An arginine on a helix of the bacterial toxin RelG sits at the centre of this binding site, where acidic side chains from both chains of an antibody Fv pair with its charge.

Target sequence: MNYQVIFTQAAMRELRKLDRYVASMITSWIRKNLEGCSNPRQHGKSLTAAHSGKWSYRIGCYRLLADIQDDKILILILNVGDRKEIYKKTSTVNETF

Starting Fv: VH: QVQLVQSGAEVKKPGASVKVSCKGSGYSFKHSFMHWVRQAPGQRLEWIGEILVDIGLTRYNQKFKGRVTLTVDISASTAYMELSSLRSEDTAVYYCARFDMDKFAYDIWGQGTLVTVSS VL: DVVMTQSPLSLPVTPGEPASISCRSSQSLQYAPGVYLLNWYLQKPGQSPQLLIYGASNRFSGVPDRFSGSGSGTDFTLKISRVEAEDVGVYYCMQATYIPDTFGQGTKVEIK

A model of the two together, with the target as the first chain:
């Protein structure tokens, strides 16, 4: 099975804010390791708590938050960011209460 | 042989749009940045924007905010630059160029496309 | 935007003699320790620009060894050890550290 990678609008906006070298490095890693792969979980690790059921990939100091949809043979990249920033989205939502 | 071949010269009236094509060959078009740069007569080179071809990620010079759109057709190995609401000061030679991410430089340039905007 | 300033803007040269072009940026072009994204291009009459030097000091493939680049921070220099007739044209420095990429005014090198 050959998984396909798709980026959300949020992930695209986050990539656009990155330095062009960093964005290219992340894209190259995805092409080499995720695009067309048979095992999308060969890299990275599962997440718990606020991101339970999601997958995380590490590229240097950057992280990809992903939803691996095995039924569609898809890896949906939800967010891209520095390790300190990428998980804050859940905290921001929780702050509203 | 790596090369970039651009579409031919255009003559446009103010307020019109122009779409310049840039066909790449001899390299992995999908895994590159394509940049667009222009040179008005007697002026320095001016960066318009870039597109990361694989995923269509774009960045634009604020000077052109809202008037420029960069796109690609990966199956045709062709990049496009569309500039709208043309003005006489947009008269220039428009270049596409491949950005080499190991060198951080434009290593291959298209031949240029003259766009003339006149009443 | 980073302002790139070249000097001189016109450089008449005698064949066989050295030439030197200065480029100054309005802020440091350091991208990483020891890495400056400062490039030099030559635009020969009627042609597209062509890459000469990348990363301040690295000669691009096929560029003769009479071309050399140096500098750091905000001050950079392109040198031609022995100018040849084929070296005429306009030389541009360009920075790629900050978006938008910006170019110098150009230095027109011509045979006197």
């Amino acid at each position: 099975m050959n998984y396909q990678v798709i980026f959300t609008q949020a992930a695209m906006r986050e990539l656009r804010k990155l330095d062009r070298y960093v964005a290219s490095m992340i894209t190259s890693w995805i092409r080499k390791n995720l695009e067309g792969c048979s095992n999308p979980r060969q890299h990275g690790k599962s997440l718990t708590a606020a991101h339970s059921g999601k997958w995380s990939y590490r590229i240097g100091c950057y992280r990809l938050l992903a939803d691996i949809q095995d039924d569609k043979i898809l890896i949906l990249i939800l967010n891209v960011g520095d390790r300190k920033e990428i998980y804050k989205k859940t905290s921001t939502v929780n702050e509203t209460f | 042989q790596v090369q970039l071949v651009q579409s031919g010269a255009e003559v446009k009236k103010p307020g019109a749009s122009v779409k310049v094509s840039c066909k790449g060959s001899g390299y992995s078009f999908k895994h590159s940045f394509m940049h667009w740069v222009r040179q008005a007569p007697g002026q320095r080179l001016e960066w318009i924007g870039e597109i990361l071809v694989d995923i269509g990620l774009t960045r634009y010079n604020q000077k052109f905010k809202g008037r420029v759109t960069l796109t690609v057709d990966i199956s045709a190995s062709t990049a496009y630059m569309e500039l709208s609401s043309l003005r006489s000061e947009d008269t220039a030679v428009y270049y596409c160029a491949r950005f080499d991410m190991d060198k951080f430089a434009y290593d291959i340039w298209g031949q240029g496309t003259l766009v003339t905007v006149s009443s | 935007d980073v302002v790139m300033t070249q000097s001189p803007l016109s450089l008449p040269v005698t064949p066989g003699e050295p030439a030197s072009i200065s480029c100054r940026s309005s802020q440091s072009l350091q991208y990483a320790p020891g890495v400056y994204l400062l490039n030099w291009y030559l635009q020969k009459p009627g042609q597209s620009p062509q890459l000469l030097i990348y990363g301040a000091s690295n000669r691009f493939s096929g560029v003769p060894d009479r071309f050399s680049g140096s500098g750091s921070g905000t001050d950079f220099t392109l040198k031609i050890s022995r100018v040849e007739a084929e070296d005429v044209g306009v030389y541009y420095c360009m920075q790629a550290t900050y978006i938008p990429d910006t170019f110098g005014q150009g230095t027109k090198v011509e045979i006197k």

Numbering runs sequentially along each chain, and binder residues are marked VH or VL. The central arginine is target R20, and its partners are VH E50 and VL D101. CDR-H2 lies across target F7, M12, L15, R16 and T27, while CDR-H3 and CDR-L1 meet at target Y21. All structures and binding outcomes here are computational predictions, with no measurement behind them. Each variant is built on the best design so far, called the template.

## Variant 1: VH 55 and VL 96

The pair VH I55->W and VL A96->W is predicted to bind more weakly, so the template stays. In CDR-H2, VH I55 rests on target F7 and M12. Tryptophan keeps F7, leaves M12, reaches target V5, T27 and I30, and hydrogen-bonds to the V5 backbone. In CDR-L3, VL A96 only grazes target R20, whereas tryptophan lies against R20 and Y21 and makes a backbone hydrogen bond to R20.

Despite further gains in CDR-H3, the hydrogen bonds from VH H31 to target R31 and from VH T58 to target R16 disappear. The added bulk may displace useful contacts, though neither edit can be blamed alone.

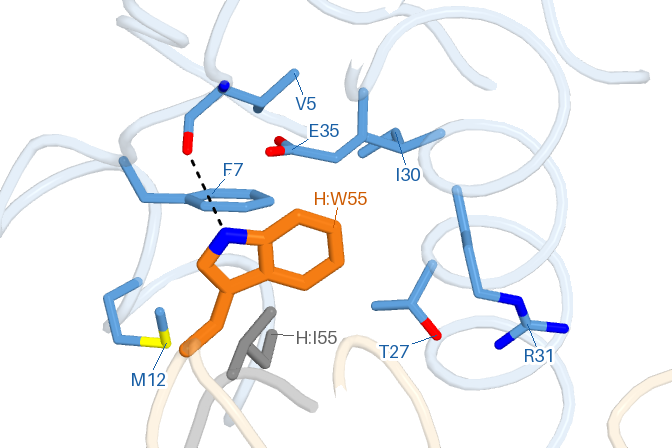
VH I55->W beside target V5, F7, M12, T27 and I30, with the old side chain gray, the new one orange and target residues blue. Dashes in these pictures mark polar contacts in a single prediction; some don't hold up in repeat predictions, and the text doesn't count them.

## Variant 2: VH 57

VH L57->Y is predicted to be severely damaging and is dropped. This CDR-H2 leucine nestles against target M12, L15 and R16. With tyrosine, the complex cannot be modelled reliably, so the new contacts are unknown. A rigid ring with a polar tip may fit this patch poorly.

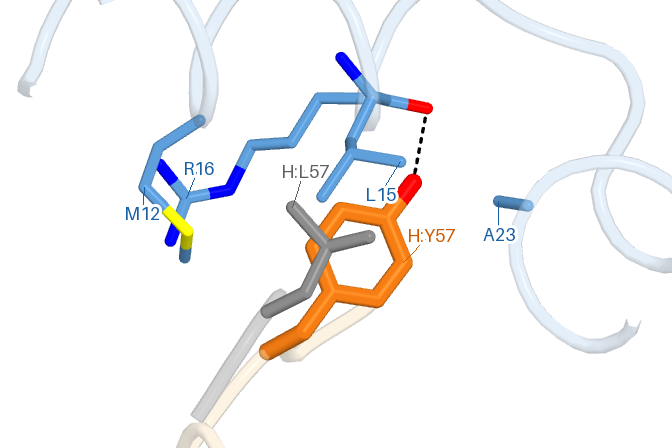
VH L57->Y with target M12, L15, R16 and A23.

## Variant 3: VL 31

With VL Y31->R, predicted binding is reduced, and tyrosine stays. From CDR-L1, the tyrosine hydrogen-bonds to target D19 and lies against both D19 and Y21. Arginine forms a salt bridge with D19 and still meets Y21, but loses the packing on D19. VH M101 also leaves target Y21, and VH H31 loses its hydrogen bond to target R31. A charge pair apparently does not make up for the ring's fit.

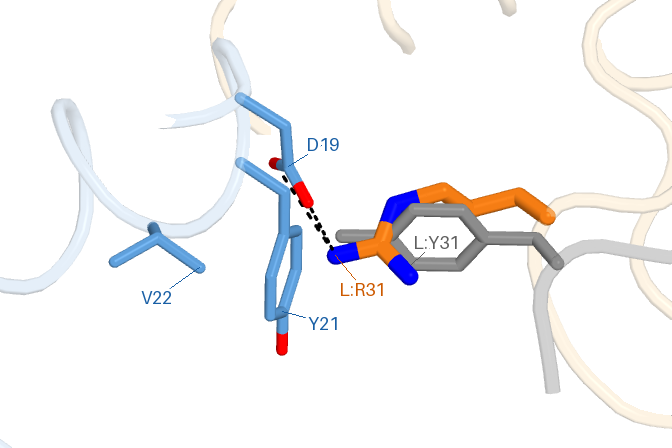
VL Y31->R with target D19, Y21 and V22.

## Variant 4: VH 104

VH F104->K improves predicted binding and enters the template. Both side chains pack against target Y21 from CDR-H3, so the contacts do not explain the gain. One possibility is that lysine's flexible stem and positive tip suit the aromatic ring better.

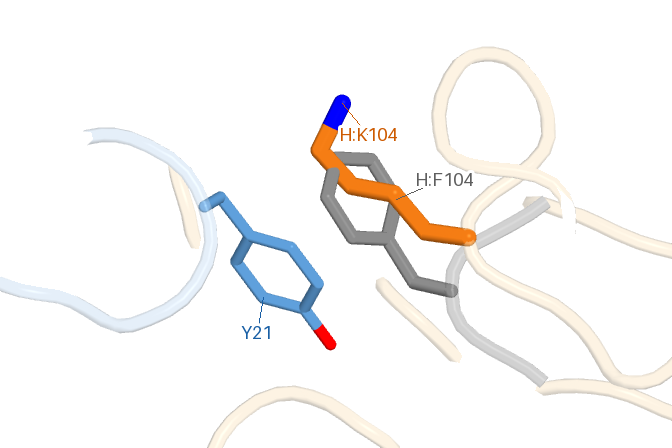
VH F104->K beside target Y21.

## Variant 5: VH 30

Predicted binding is essentially unchanged by VH K30->Q, which is not kept. The CDR-H1 lysine forms a salt bridge with target E35, while glutamine merely brushes target R31. That bridge seems to contribute little, as is common for charge pairs exposed to water.

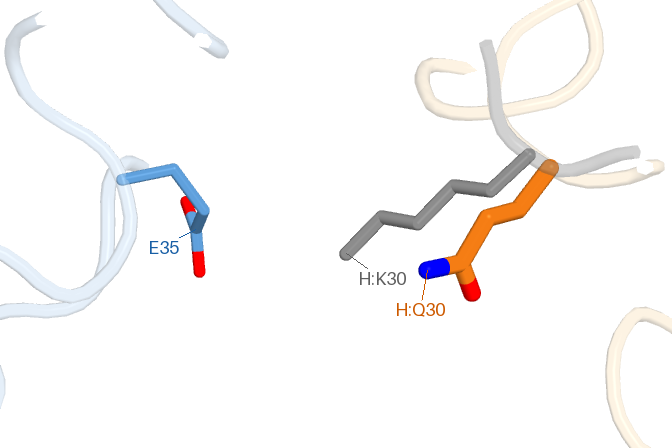
VH K30->Q near target E35.

## Variant 6: VH 57

The VH L57->F variant is predicted to bind more weakly and is set aside. Phenylalanine covers target M12, L15 and R16, just as leucine does. VH H31 and VH D54 gain contacts with target R31, but VH R59 loses its hydrogen bond to the backbone of target L15. The ring may nudge CDR-H2 out of position even without tyrosine's hydroxyl.

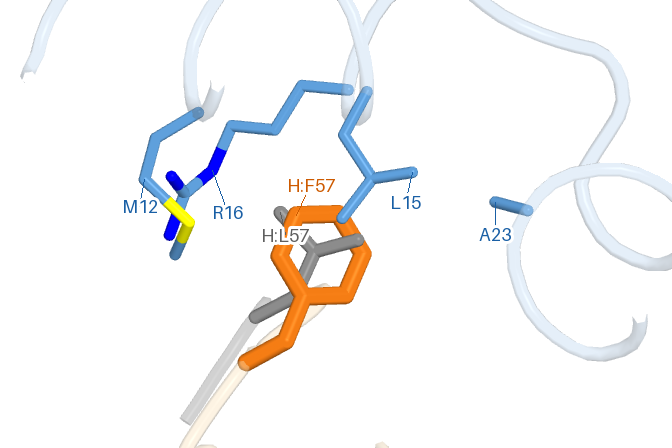
VH L57->F with target M12, L15, R16 and A23.

## Variant 7: VH 57

VH L57->W sharply reduces predicted binding, so leucine remains. Tryptophan keeps target M12 and R16 but trades L15 for A23. Again VH D54 gains contact with target R31, and VH R59 loses its bond to target L15. With every aromatic replacement falling short, this patch appears to suit a smaller, branched aliphatic side chain.

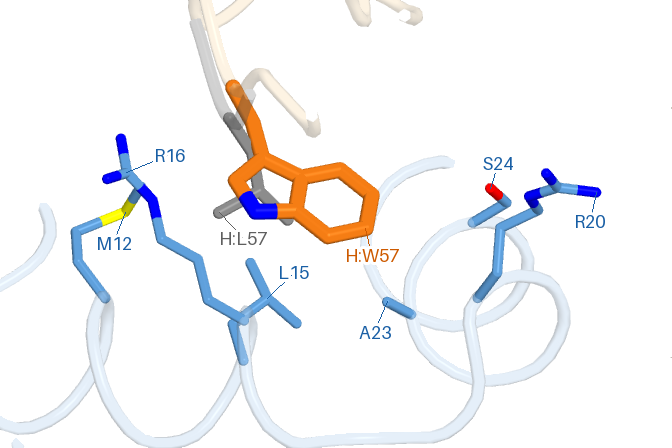
VH L57->W among target M12, L15, R16, R20, A23 and S24.

## Variant 8: VH 59

With VH R59->N, the Fv is predicted to bind far more weakly, and the edit is discarded. The CDR-H2 arginine hydrogen-bonds to the backbone of target L15, R16 and L18 and lies along R16 and R20. Asparagine touches only target M12, and the Fv adopts a different pose. Arginine's reach and its ability to bridge backbone carbonyls probably help anchor the interface.

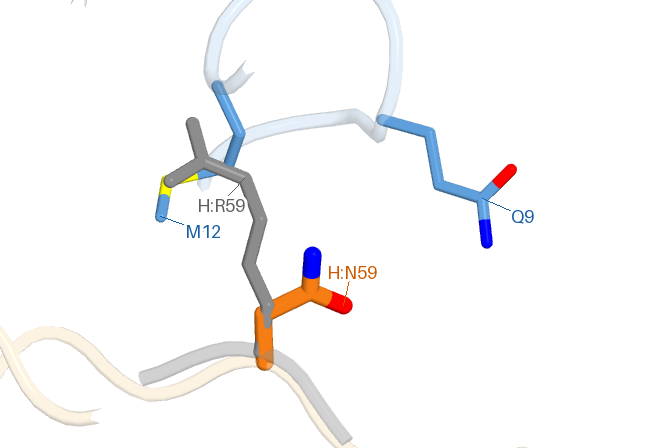
VH R59->N near target Q9 and M12, with the old binder laid onto the new pose.

## Variant 9: VH 35 and VL 99

Combining VH H35->W with VL I99->W is predicted to be damaging, and neither is retained. VH H35 in CDR-H1 just reaches target R20, while its replacement has no stable target contact. VL I99 in CDR-L3 packs against the same arginine, which tryptophan only skims. Larger side chains thus give less contact, perhaps because they cannot settle around R20, but their separate effects are unknown.

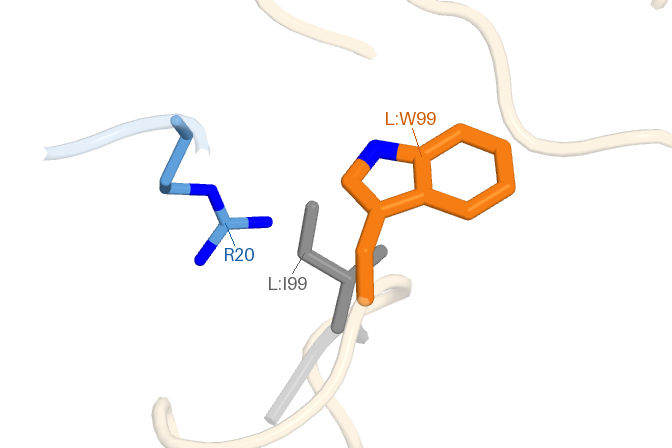
VL I99->W beside target R20.

## Variant 10: VH 31 and VH 54

Together, VH H31->Y and VH D54->E are predicted to be advantageous, and both join the template. In CDR-H1, tyrosine gives up histidine's hydrogen bond to target R31 but still rests against it. In CDR-H2, glutamate preserves aspartate's salt bridge to that arginine and adds packing. A broader ring and a longer acid may enclose it better, although the credit belongs to the pair.

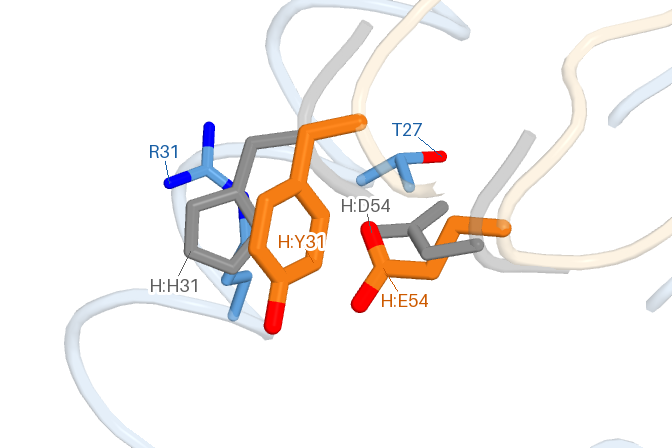
VH D54->E and VH H31->Y with target T27 and R31.

## Variant 11: VH 56

VH G56->R is predicted to be tolerated without clear benefit, so the template keeps glycine. Either residue at this CDR-H2 position makes only glancing contact with target M12. The new side chain probably points into solvent.

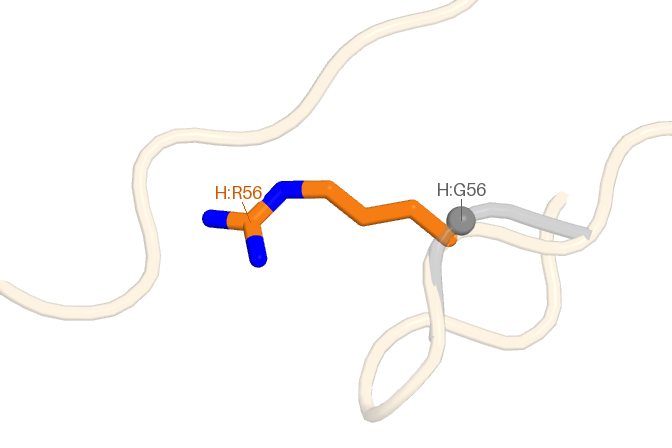
VH G56->R, with no target residue close enough to be drawn.

## Variant 12: VH 33

The VH F33->H variant is predicted to bind more tightly and becomes the template. This CDR-H1 phenylalanine touches target R20 in the starting design but has no consistent target contact by this stage. Histidine hydrogen-bonds to target S24, while VH E50 and VH M101 gain packing against target R20. The smaller, polar ring seems to supply a partner for the serine and let its neighbours close in.

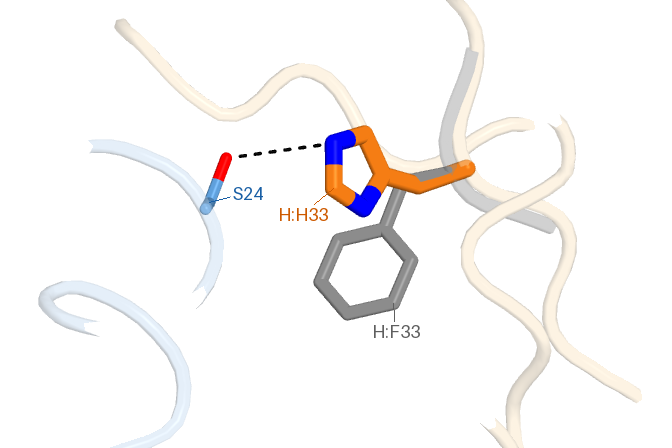
VH F33->H beside target S24.

## Variant 13: VL 32 and VL 97

VL A32->S with VL T97->R leaves predicted binding about level, and neither is carried forward. Alanine and serine alike lack a lasting target contact from CDR-L1. In CDR-L3, arginine adds a salt bridge to target D19 where threonine has no stable contact. The cost of removing water from the charges may offset that gain.

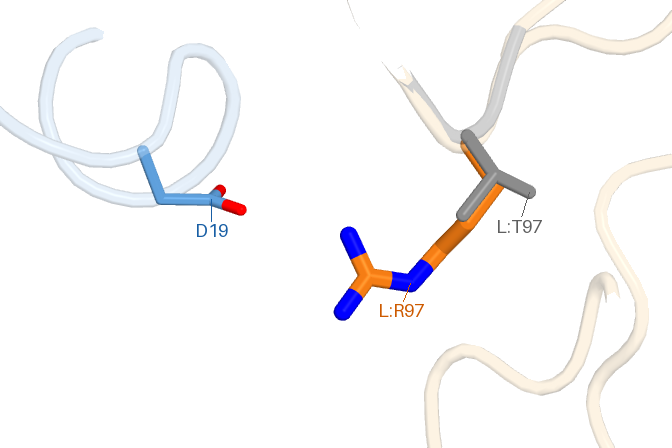
VL T97->R beside target D19.

## Variant 14: VH 52 and VH 59

Predicted binding is reduced by VH L52->H plus VH R59->Y, so the template stands. In CDR-H2, leucine's packing on target T27 gives way to faint histidine contacts with target R20 and S24. Tyrosine still lies along target R16 and R20 but lacks arginine's hydrogen bonds to the target backbone.

VL A96 gains a backbone hydrogen bond to target R20, yet VH E50 and VH M101 lose packing there, and VH T58 loses its bond to target R16. The missing arginine is a plausible cause, as in variant 8, but this pair does not isolate it.

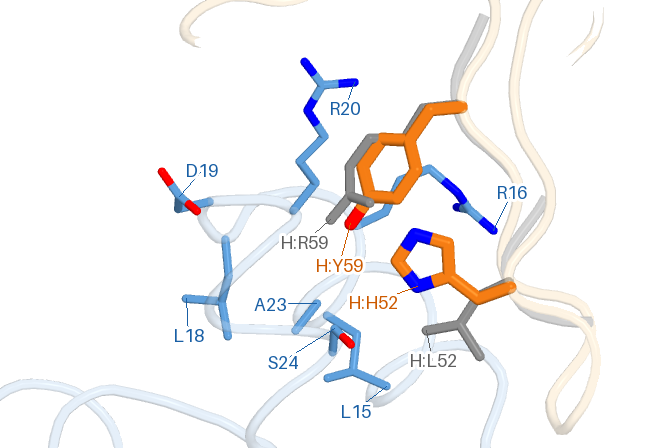
VH R59->Y and VH L52->H with target L15, R16, L18, R20 and S24.

## Variant 15: VH 104

VH K104->R makes little difference to predicted binding, and lysine stays. Both pack against target Y21, consistent with this CDR-H3 position suiting either long, positively charged side chain.

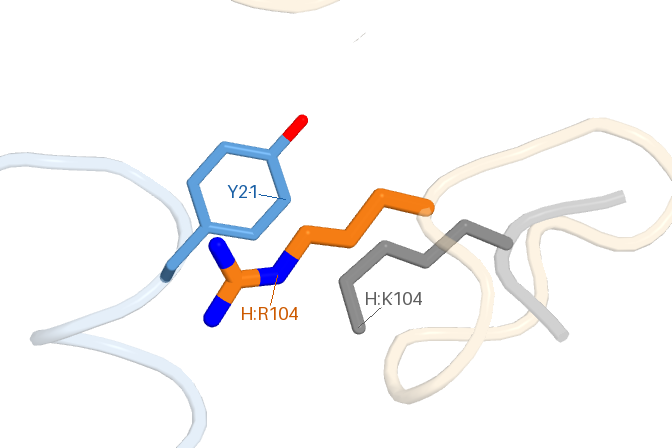
VH K104->R beside target Y21.

## The final template

Variant 12 is the best overall. It carries VH F104->K, VH H31->Y, VH D54->E and VH F33->H, and is predicted to bind far more tightly than the start, with a confidently modelled interface.

Final Fv: VH: QVQLVQSGAEVKKPGASVKVSCKGSGYSFKYSHMHWVRQAPGQRLEWIGEILVEIGLTRYNQKFKGRVTLTVDISASTAYMELSSLRSEDTAVYYCARFDMDKKAYDIWGQGTLVTVSS VL: DVVMTQSPLSLPVTPGEPASISCRSSQSLQYAPGVYLLNWYLQKPGQSPQLLIYGASNRFSGVPDRFSGSGSGTDFTLKISRVEAEDVGVYYCMQATYIPDTFGQGTKVEIK

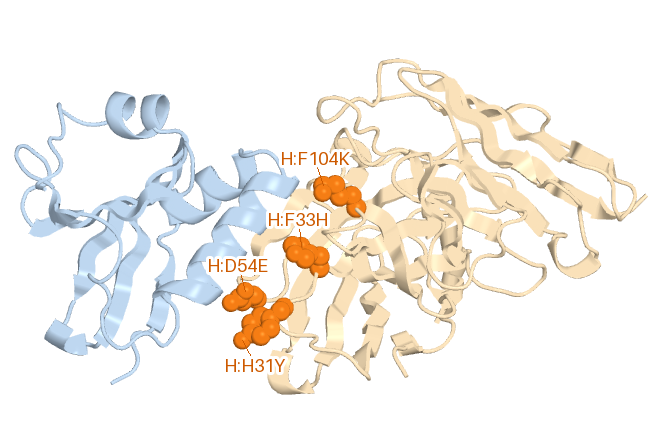
The whole final complex, with the target pale blue, the binder pale orange and side chains that differ from the start as orange spheres.

Against RelG, the predictions favor a CDR-H2 with arginine at VH 59 to hold the target backbone and leucine at VH 57 against target M12, L15 and R16. The preferred design also keeps aliphatic VH L52 and VH I55, and surrounds target R20 with acidic VH E50 and VL D101 and compact VL I99.

Around this core, they favor tyrosine at VL 31 for target D19 and Y21, lysine or arginine at VH 104 for target Y21, histidine at VH 33 for target S24, and VH Y31 together with VH E54 for target R31.

They argue against aromatics at VH 57, replacing VH R59, and the tryptophan pairs tried here. An extra salt bridge or a larger side chain is not by itself enough to improve predicted binding, particularly when existing packing and hydrogen bonds are lost.